# FlgA and a nanobody binder: what each mutation does at the interface

The target is the flagella basal body P-ring formation protein FlgA, from the Rhizobium/Agrobacterium group.

Target sequence: MRFRRMKSLAMAWFAAAGLSVMFAPAFSAGATGVDGTGMGTAVVPTEVIYPGDIIGSGQLEEVDVTNPNLSGDYARTIRDVTGRVSKRTLLPGRTISISALRQPFAVTRGSNARLVMSMGSMTITAAGTPLDDGAVGDSVRARNLDSGIIVNGTVLENGTIRVVSK

Starting binder, a nanobody numbered straight through from its first residue: QVQLQESGGGLVQAGGSLRLSCAAAGRTSSIYSMGWFRQAPGKEREFVGTMRWSDGSTYYADSVKGRFIISRDNAKNTVYLQMNSLKPEDTAVYYCAANVYLSPNGRLVRYWGQGTQVTVSS

All the structures here, and all the effects on binding, are computed predictions judged at the interface, not laboratory measurements.

## Step 1: Tyr101→Phe + Gly106→Tyr + Arg107→Phe + Leu108→Ile

The starting binder is the first reference. All four mutations fall in its CDR3 loop. Tyr101 hydrogen-bonds to the target's Glu61 and packs against Gly93. Gly106 only grazes Asn67 and Leu70. Arg107 works through its backbone, which pairs with the backbone of Thr66 and also bonds to Asn67. Leu108 sits against Val63 and Val65.

Once these four mutations are introduced, the binder becomes a much weaker binder, by prediction. The reference stays as it was.

The model finds no placement it can trust, so there are no new contacts to read. Phe101 has no hydroxyl to offer Glu61, which may contribute, but four mutations arriving together can't be told apart.

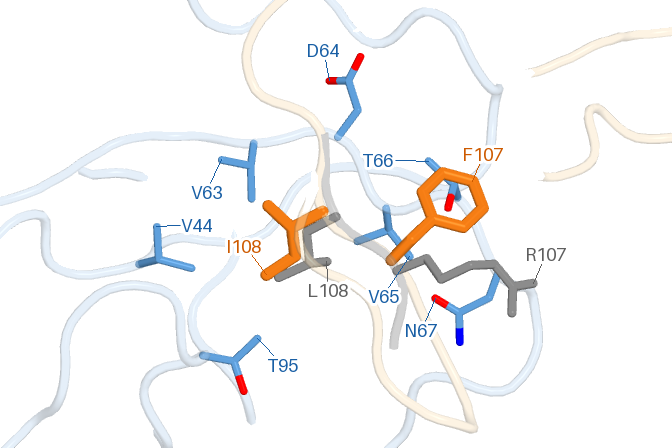
Leu108→Ile and Arg107→Phe laid onto the earlier pose, old side chains gray, new ones orange, and target residues including Val63, Val65 and Thr66 blue. Throughout, dashed lines are the polar contacts of just the one model drawn; some don't hold up in repeat predictions, and the text doesn't count them.

## Step 2: Arg107→Trp

This mutation stands alone. Arg107, in CDR3, holds the target's Thr66 and Asn67 through backbone hydrogen bonds, and its side chain has no listed contact of its own.

Applied to this binder, Arg107→Trp is predicted to be strongly detrimental to binding the target. The reference is unchanged.

Again the model can't place the complex with confidence. The old contacts don't explain the size of the drop, since any residue but proline can in principle make the same backbone bonds. Tryptophan's bulk may be hard to fit here, but that is a guess.

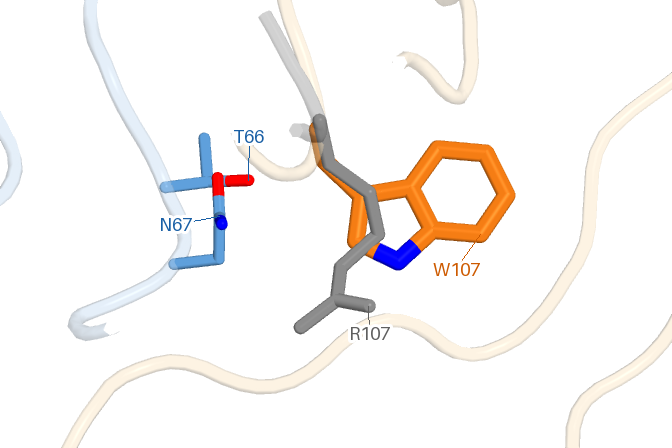
Arg107→Trp laid onto the earlier pose, with the target's Thr66 and Asn67.

## Step 3: Tyr101→Phe

Here one of the mutations from step 1 is tried by itself. It removes a single hydroxyl group and keeps the aromatic ring. In the reference, Tyr101 hydrogen-bonds to Glu61 and packs on Gly93.

The sequence containing Tyr101→Phe is predicted to bind the target far more loosely. The reference stays put.

No reliable pose comes back. The likely reason is the lost hydroxyl: phenylalanine can still pack, but it can't hydrogen-bond to Glu61.

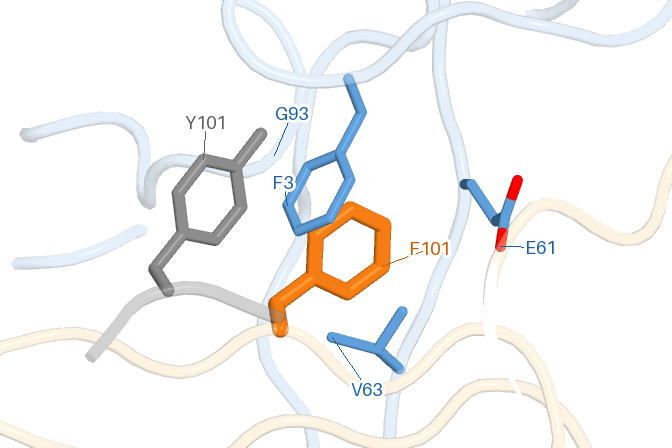
Tyr101→Phe, with the target's Glu61, Val63 and Gly93 among the residues drawn.

## Step 4: Gly106→Val + Arg107→Trp + Leu108→Phe + Val109→Pro

Four neighbors in CDR3 change at once. Gly106 barely reaches Asn67 and Leu70, Arg107 bonds through its backbone to Thr66 and Asn67, and Leu108 packs on Val63 and Val65. Val109 pairs backbone to backbone with Asp64 and also packs on Thr66.

Together, these mutations within the binding region of the binder are predicted to disfavor binding to the target, and by a wide margin. The reference remains the starting binder.

There is no dependable pose to inspect. Proline is a poor fit for a position that pairs through its backbone, so Pro109 is a plausible problem. Arg107→Trp is already predicted to be harmful alone, however, and the shares can't be separated.

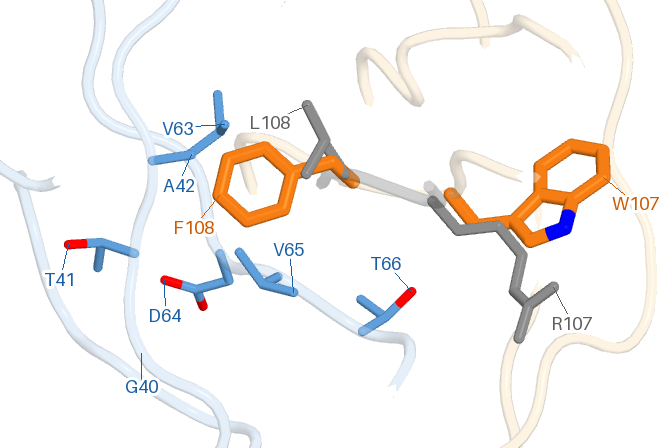
Leu108→Phe and Arg107→Trp laid onto the earlier pose, with target residues including Val63, Val65 and Thr66.

## Step 5: Leu102→Tyr + Ser103→Asp + Asn105→Gly + Arg107→Tyr

All four mutations are in CDR3. Neither Leu102 nor Ser103 has a steady contact with the target. Asn105 bonds to the target's Asn67 through its backbone, and Arg107 makes the backbone bonds to Thr66 and Asn67 described above.

Once the four are introduced, the binder becomes a tighter binder, according to the prediction. This design is the new reference.

The pose shifts. Asp103 now hydrogen-bonds through its side chain to Thr95, including that residue's backbone, and packs on it. Tyr102 lightly touches Gly93 and Arg94, and Pro104 packs on Arg94. Gly105 keeps its bond to Asn67. Tyr107 keeps Thr66 but not Asn67, while Phe37 and Val109 stop packing on Thr66. The new polar link from Asp103 to Thr95 probably helps, though the gain belongs to the set.

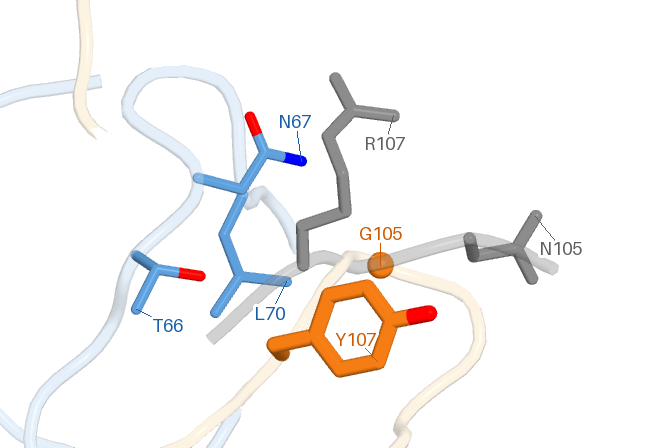
Arg107→Tyr and Asn105→Gly, with the target's Thr66, Asn67 and Leu70.

## Step 6: Asn99→Tyr + Tyr107→Met

Asn99, at the start of CDR3, hydrogen-bonds to Glu61 through its side chain. Tyr107 is paired with Thr66 through its backbone.

Applied to this binder, the pair is predicted to be severely detrimental to binding the target. The reference from step 5 stands.

The model offers no pose worth reading. Tyrosine is much larger than asparagine and may not fit where Asn99 meets Glu61, but the change at 107 could matter just as much.

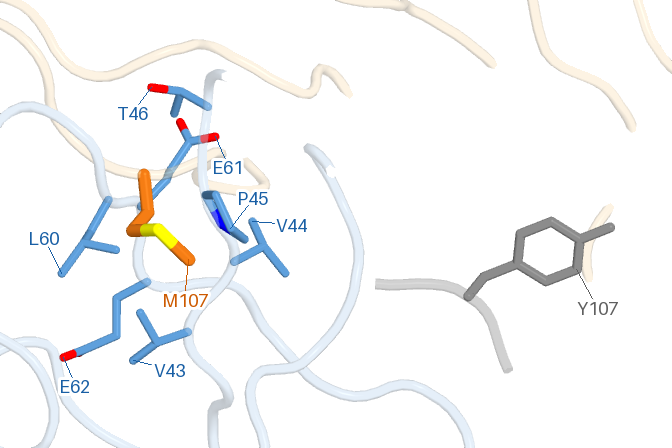
Tyr107→Met laid onto the earlier pose, with target residues including Val44, Glu61 and Glu62.

## Step 7: Asp103→Gly + Tyr107→Val

Asp103 supplies the side-chain hydrogen bonds to Thr95 and packs against it. Tyr107 again contributes its backbone bonds to Thr66.

The sequence containing both mutations is predicted to bind the target much more loosely. The reference doesn't change.

No confident arrangement emerges. Glycine has no side chain, so the Asp103 bonds to Thr95 can't form, which is a likely part of the loss. Tyr107→Val may account for some of it too.

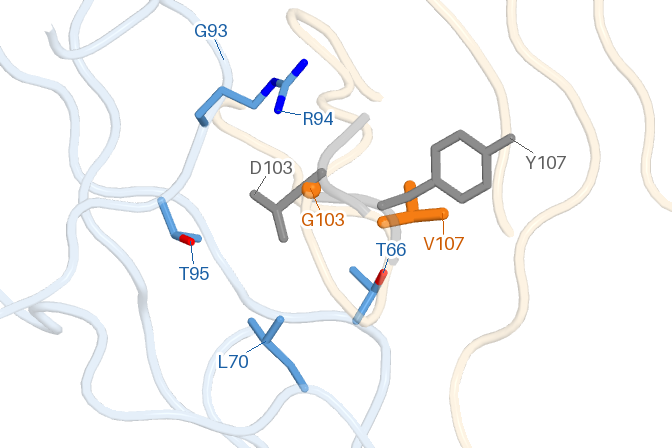
Tyr107→Val and Asp103→Gly, with target residues including Thr66, Arg94 and Thr95.

## Step 8: Val109→Leu + Arg110→Glu

Val109 pairs with Asp64 backbone to backbone. Arg110, near the end of CDR3, forms a salt bridge with Glu61, packs on Glu61 and Val63, and reaches the backbone of Glu62 with its side chain.

These two mutations within the binding region of the binder are predicted to disfavor binding to the target heavily. The reference is kept.

The predicted complex falls below what can be trusted. Charge is the probable reason: a glutamate at 110 would face the target's own Glu61 and Glu62, swapping attraction for repulsion. Val109→Leu can't be ruled out as a contributor.

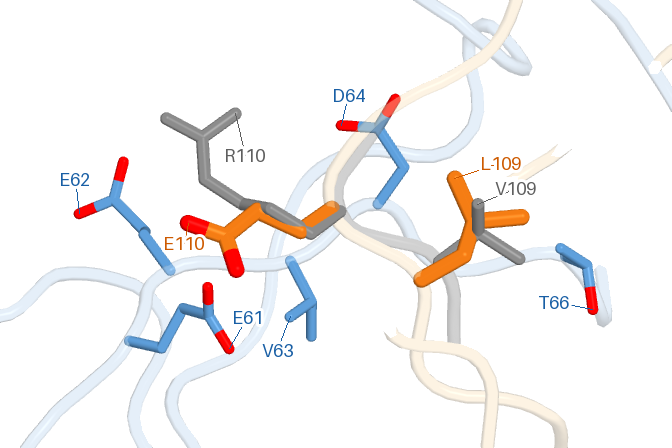
Arg110→Glu and Val109→Leu laid onto the earlier pose, with target residues including Glu61, Glu62 and Asp64.

## Step 9: Gly105→Asp + Tyr107→Trp

Gly105 bonds to Asn67 through its backbone, and Tyr107 does the same with Thr66. Both mutations leave that backbone chemistry available.

Once they are introduced, the binder becomes a far weaker binder in the model's estimate. The reference holds.

This time a pose does come back, somewhat shifted. Both sets of backbone bonds survive, and Asp105 even gains packing on Leu70. The listed contacts therefore don't explain the loss.

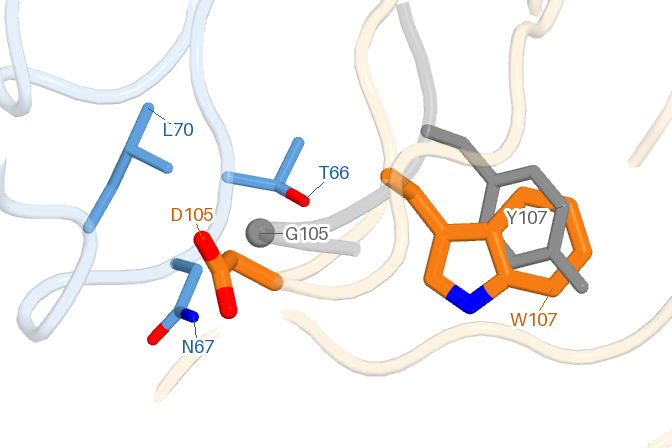
Tyr107→Trp and Gly105→Asp, with the target's Thr66, Asn67 and Leu70.

## Step 10: Tyr102→Phe

Tyr102 makes only light contact with Gly93 and Arg94. The mutation strips its hydroxyl and leaves the ring.

Applied to this binder, Tyr102→Phe is predicted to be detrimental to binding the target, plainly though not drastically. The reference stays.

The pose shifts, and Phe102 grazes Arg94 alone. Such slight contacts explain little, though the lost hydroxyl may matter at a site this polar.

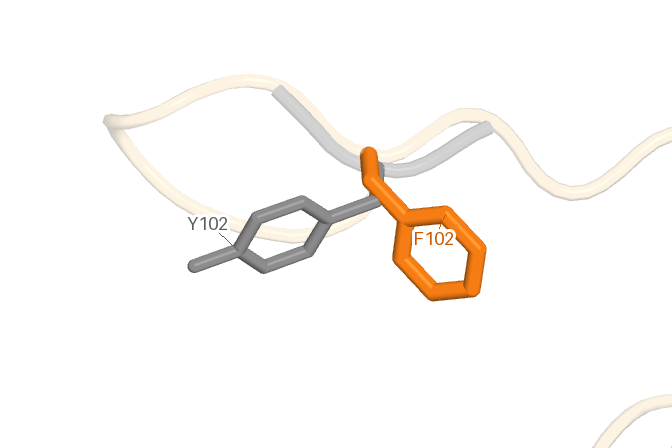
Tyr102→Phe, with the old binder laid onto the new pose and no target residue close enough to be drawn.

## Step 11: Tyr101→Arg + Tyr107→Trp

In the current reference, Tyr101 packs on Val44, Val63 and Gly93 while hydrogen-bonding to Glu61. Tyr107 holds Thr66 through its backbone.

The sequence containing this pair is predicted to bind the target far more loosely. The reference is untouched.

No trustworthy pose appears. Arginine could in principle attract Glu61, but it gives up the aromatic ring that rests on the two valines, which may be the costlier change. Trp107 clouds the comparison.

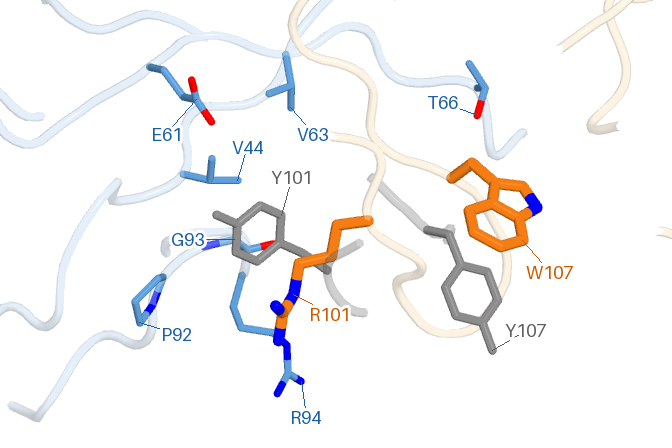
Tyr101→Arg and Tyr107→Trp, with target residues including Val44, Glu61 and Val63.

## Step 12: Gly106→Lys

Gly106 sits near the tip of CDR3 and only brushes Thr66 and Asn67. Lysine gives it a long, positively charged side chain.

Gly106→Lys within the binding region of the binder is predicted to disfavor binding to the target, by a clear but not extreme amount. The reference remains in place.

Lys106 does gain packing, on Leu70 and Thr95, but the binder settles into a different pose. Those contacts include no acidic partner for the lysine's charge, which may be why they don't pay off.

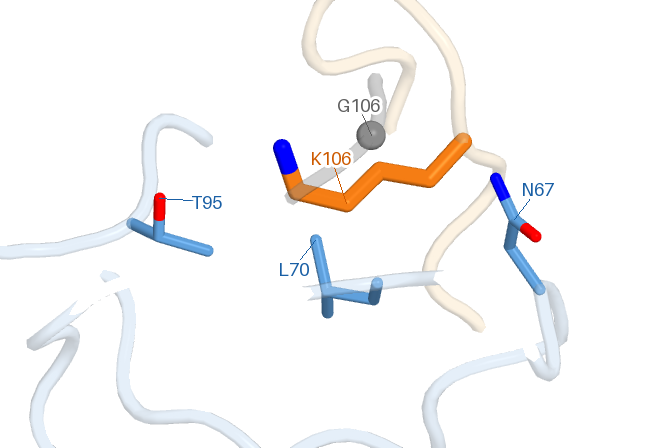
Gly106→Lys, with the target's Asn67, Leu70 and Thr95.

## Step 13: Gly106→Val

The same glycine, with the same faint contacts to Thr66 and Asn67, now becomes a compact hydrophobic residue.

Once Gly106→Val is introduced, the binder becomes a tighter binder, the prediction says. It joins the reference.

The pose shifts, and Val106 packs on Asn67 and Leu70. A small greasy side chain is a natural match for Leu70, and since this mutation is alone, the predicted gain is its own.

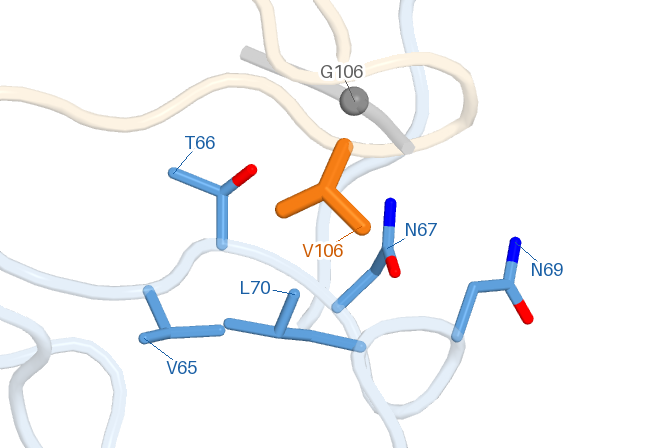
Gly106→Val, with the old binder laid onto the new pose and target residues including Asn67 and Leu70.

## Step 14: Tyr59→Asp + Tyr107→Asn

Tyr59, in CDR2, has no steady contact with the target. Tyr107 is still bonded to Thr66 through its backbone.

Applied to this binder, the two mutations are predicted to be highly detrimental to binding the target. The reference is retained.

Asp59 still touches nothing steadily, and Asn107 keeps its backbone bonds. The damage shows elsewhere in a shifted pose: Asn99 loses its hydrogen bond to Glu61, Tyr101 no longer packs on Glu61, and Pro104 leaves Arg94. Val109 gains packing on Thr66. The weakened grip on Glu61 is a reasonable explanation, but which mutation causes it is unclear.

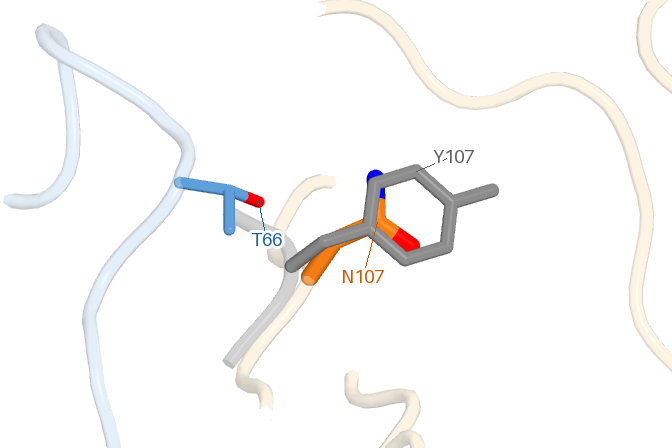
Tyr107→Asn, with the old binder laid onto the new pose and the target's Thr66.

## Step 15: Tyr32→Asn + Pro104→Gly

Tyr32, in CDR1, makes no steady contact with the target. Pro104, in CDR3, packs on Arg94.

The sequence containing Tyr32→Asn + Pro104→Gly is predicted to bind the target more tightly. Both mutations enter the reference.

Asn32 remains without a steady contact, and Gly104 trades the packing on Arg94 for a light touch on Leu70. The pose shifts, and the framework residue Trp112 now packs on Met39. Glycine is more flexible than proline and may let the loop settle better, but the contacts don't settle the matter or divide the credit.

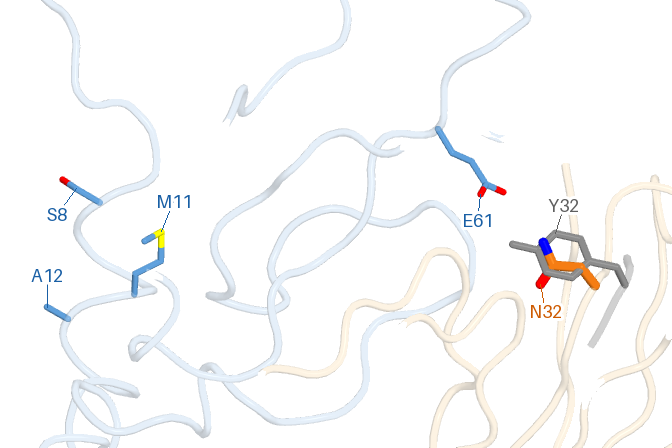
Tyr32→Asn, with target residues including Met11 and Glu61.

## Step 16: Asn99→Tyr + Tyr102→Phe + Asp103→Thr + Leu108→Ile

All four mutations are in CDR3. Asn99 hydrogen-bonds to Glu61, and Tyr102 lightly touches Gly93 and Arg94. Asp103 bonds to Thr95 and packs on Arg94, and Leu108 lies against Val63 and Val65.

Together, these mutations within the binding region of the binder are predicted to disfavor binding to the target very strongly. The reference survives.

The model can't commit to a pose. Tyr102→Phe is predicted to be harmful alone in an earlier reference, and Asp103→Thr removes a negative charge beside Arg94. How much each of the four contributes stays open.

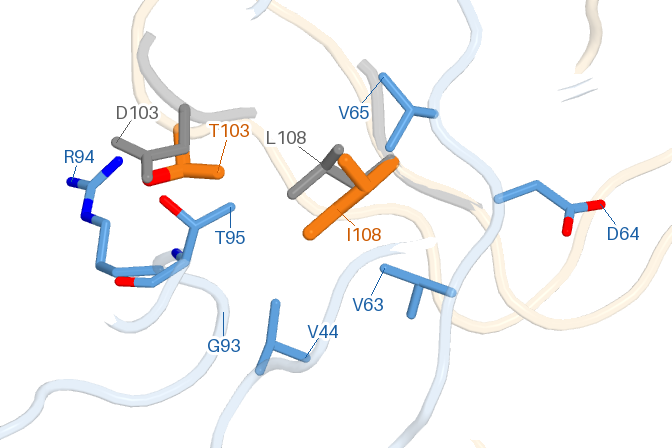
Leu108→Ile and Asp103→Thr laid onto the earlier pose, with target residues including Val63, Arg94 and Thr95.

## The final design

The best design overall is the one from step 15. It is predicted to bind far more tightly than the starting binder, and the model is moderately confident in its interface.

Final binder sequence: QVQLQESGGGLVQAGGSLRLSCAAAGRTSSINSMGWFRQAPGKEREFVGTMRWSDGSTYYADSVKGRFIISRDNAKNTVYLQMNSLKPEDTAVYYCAANVYYDGGVYLVRYWGQGTQVTVSS

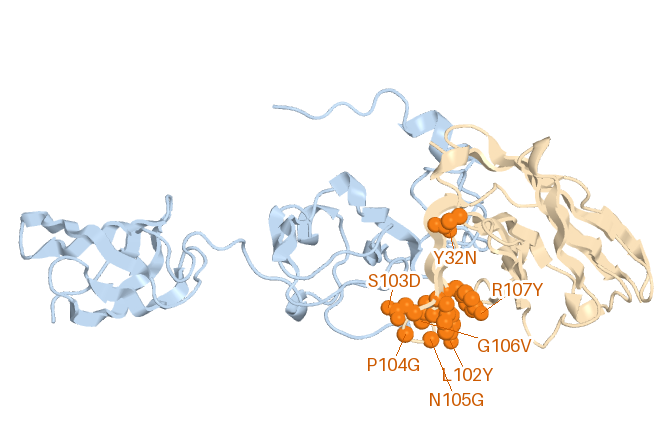
The whole final complex, target pale blue and binder pale orange, with the side chains that differ from the start as orange spheres.

## What this target wants from a binder

The predictions favor a CDR3 that reads the target's acidic strand, around Glu61 to Val65, and the loops beside it. Tyr101 is the clearest requirement. It needs both its ring, for Val44 and Val63, and its hydroxyl, for Glu61; losing the hydroxyl alone is predicted to be very costly. Asn99 also bonds to Glu61, and tyrosine there appears only in failing combinations. Position 110 favors a positive charge facing Glu61, and glutamate looks like a poor choice, though it is tried only alongside Val109→Leu.

Leu108 fills the spot by Val63 and Val65, and Val109 pairs with Asp64 through its backbone. Their replacements do badly, but always in company. Asp103 suits Thr95 and Arg94, with the same caveat about glycine and threonine. Tyrosine is preferred to phenylalanine at 102.

At 106, a compact hydrophobic residue suits Leu70: valine is predicted to beat glycine, and lysine to fall short of it. Position 107 is the puzzle. Tyrosine sits in the best design, and tryptophan does badly both alone in the starting binder and in later pairs, even when the backbone bonds to Thr66 persist. Keeping those bonds is therefore not enough. Glycines at 104 and 105 accompany predicted gains, but neither is tested alone.

In short, the predictions favor keeping the Glu61 contacts intact, adding small hydrophobic contact near Leu70, and avoiding negative charge opposite the acidic strand or bulk at 107 beyond tyrosine.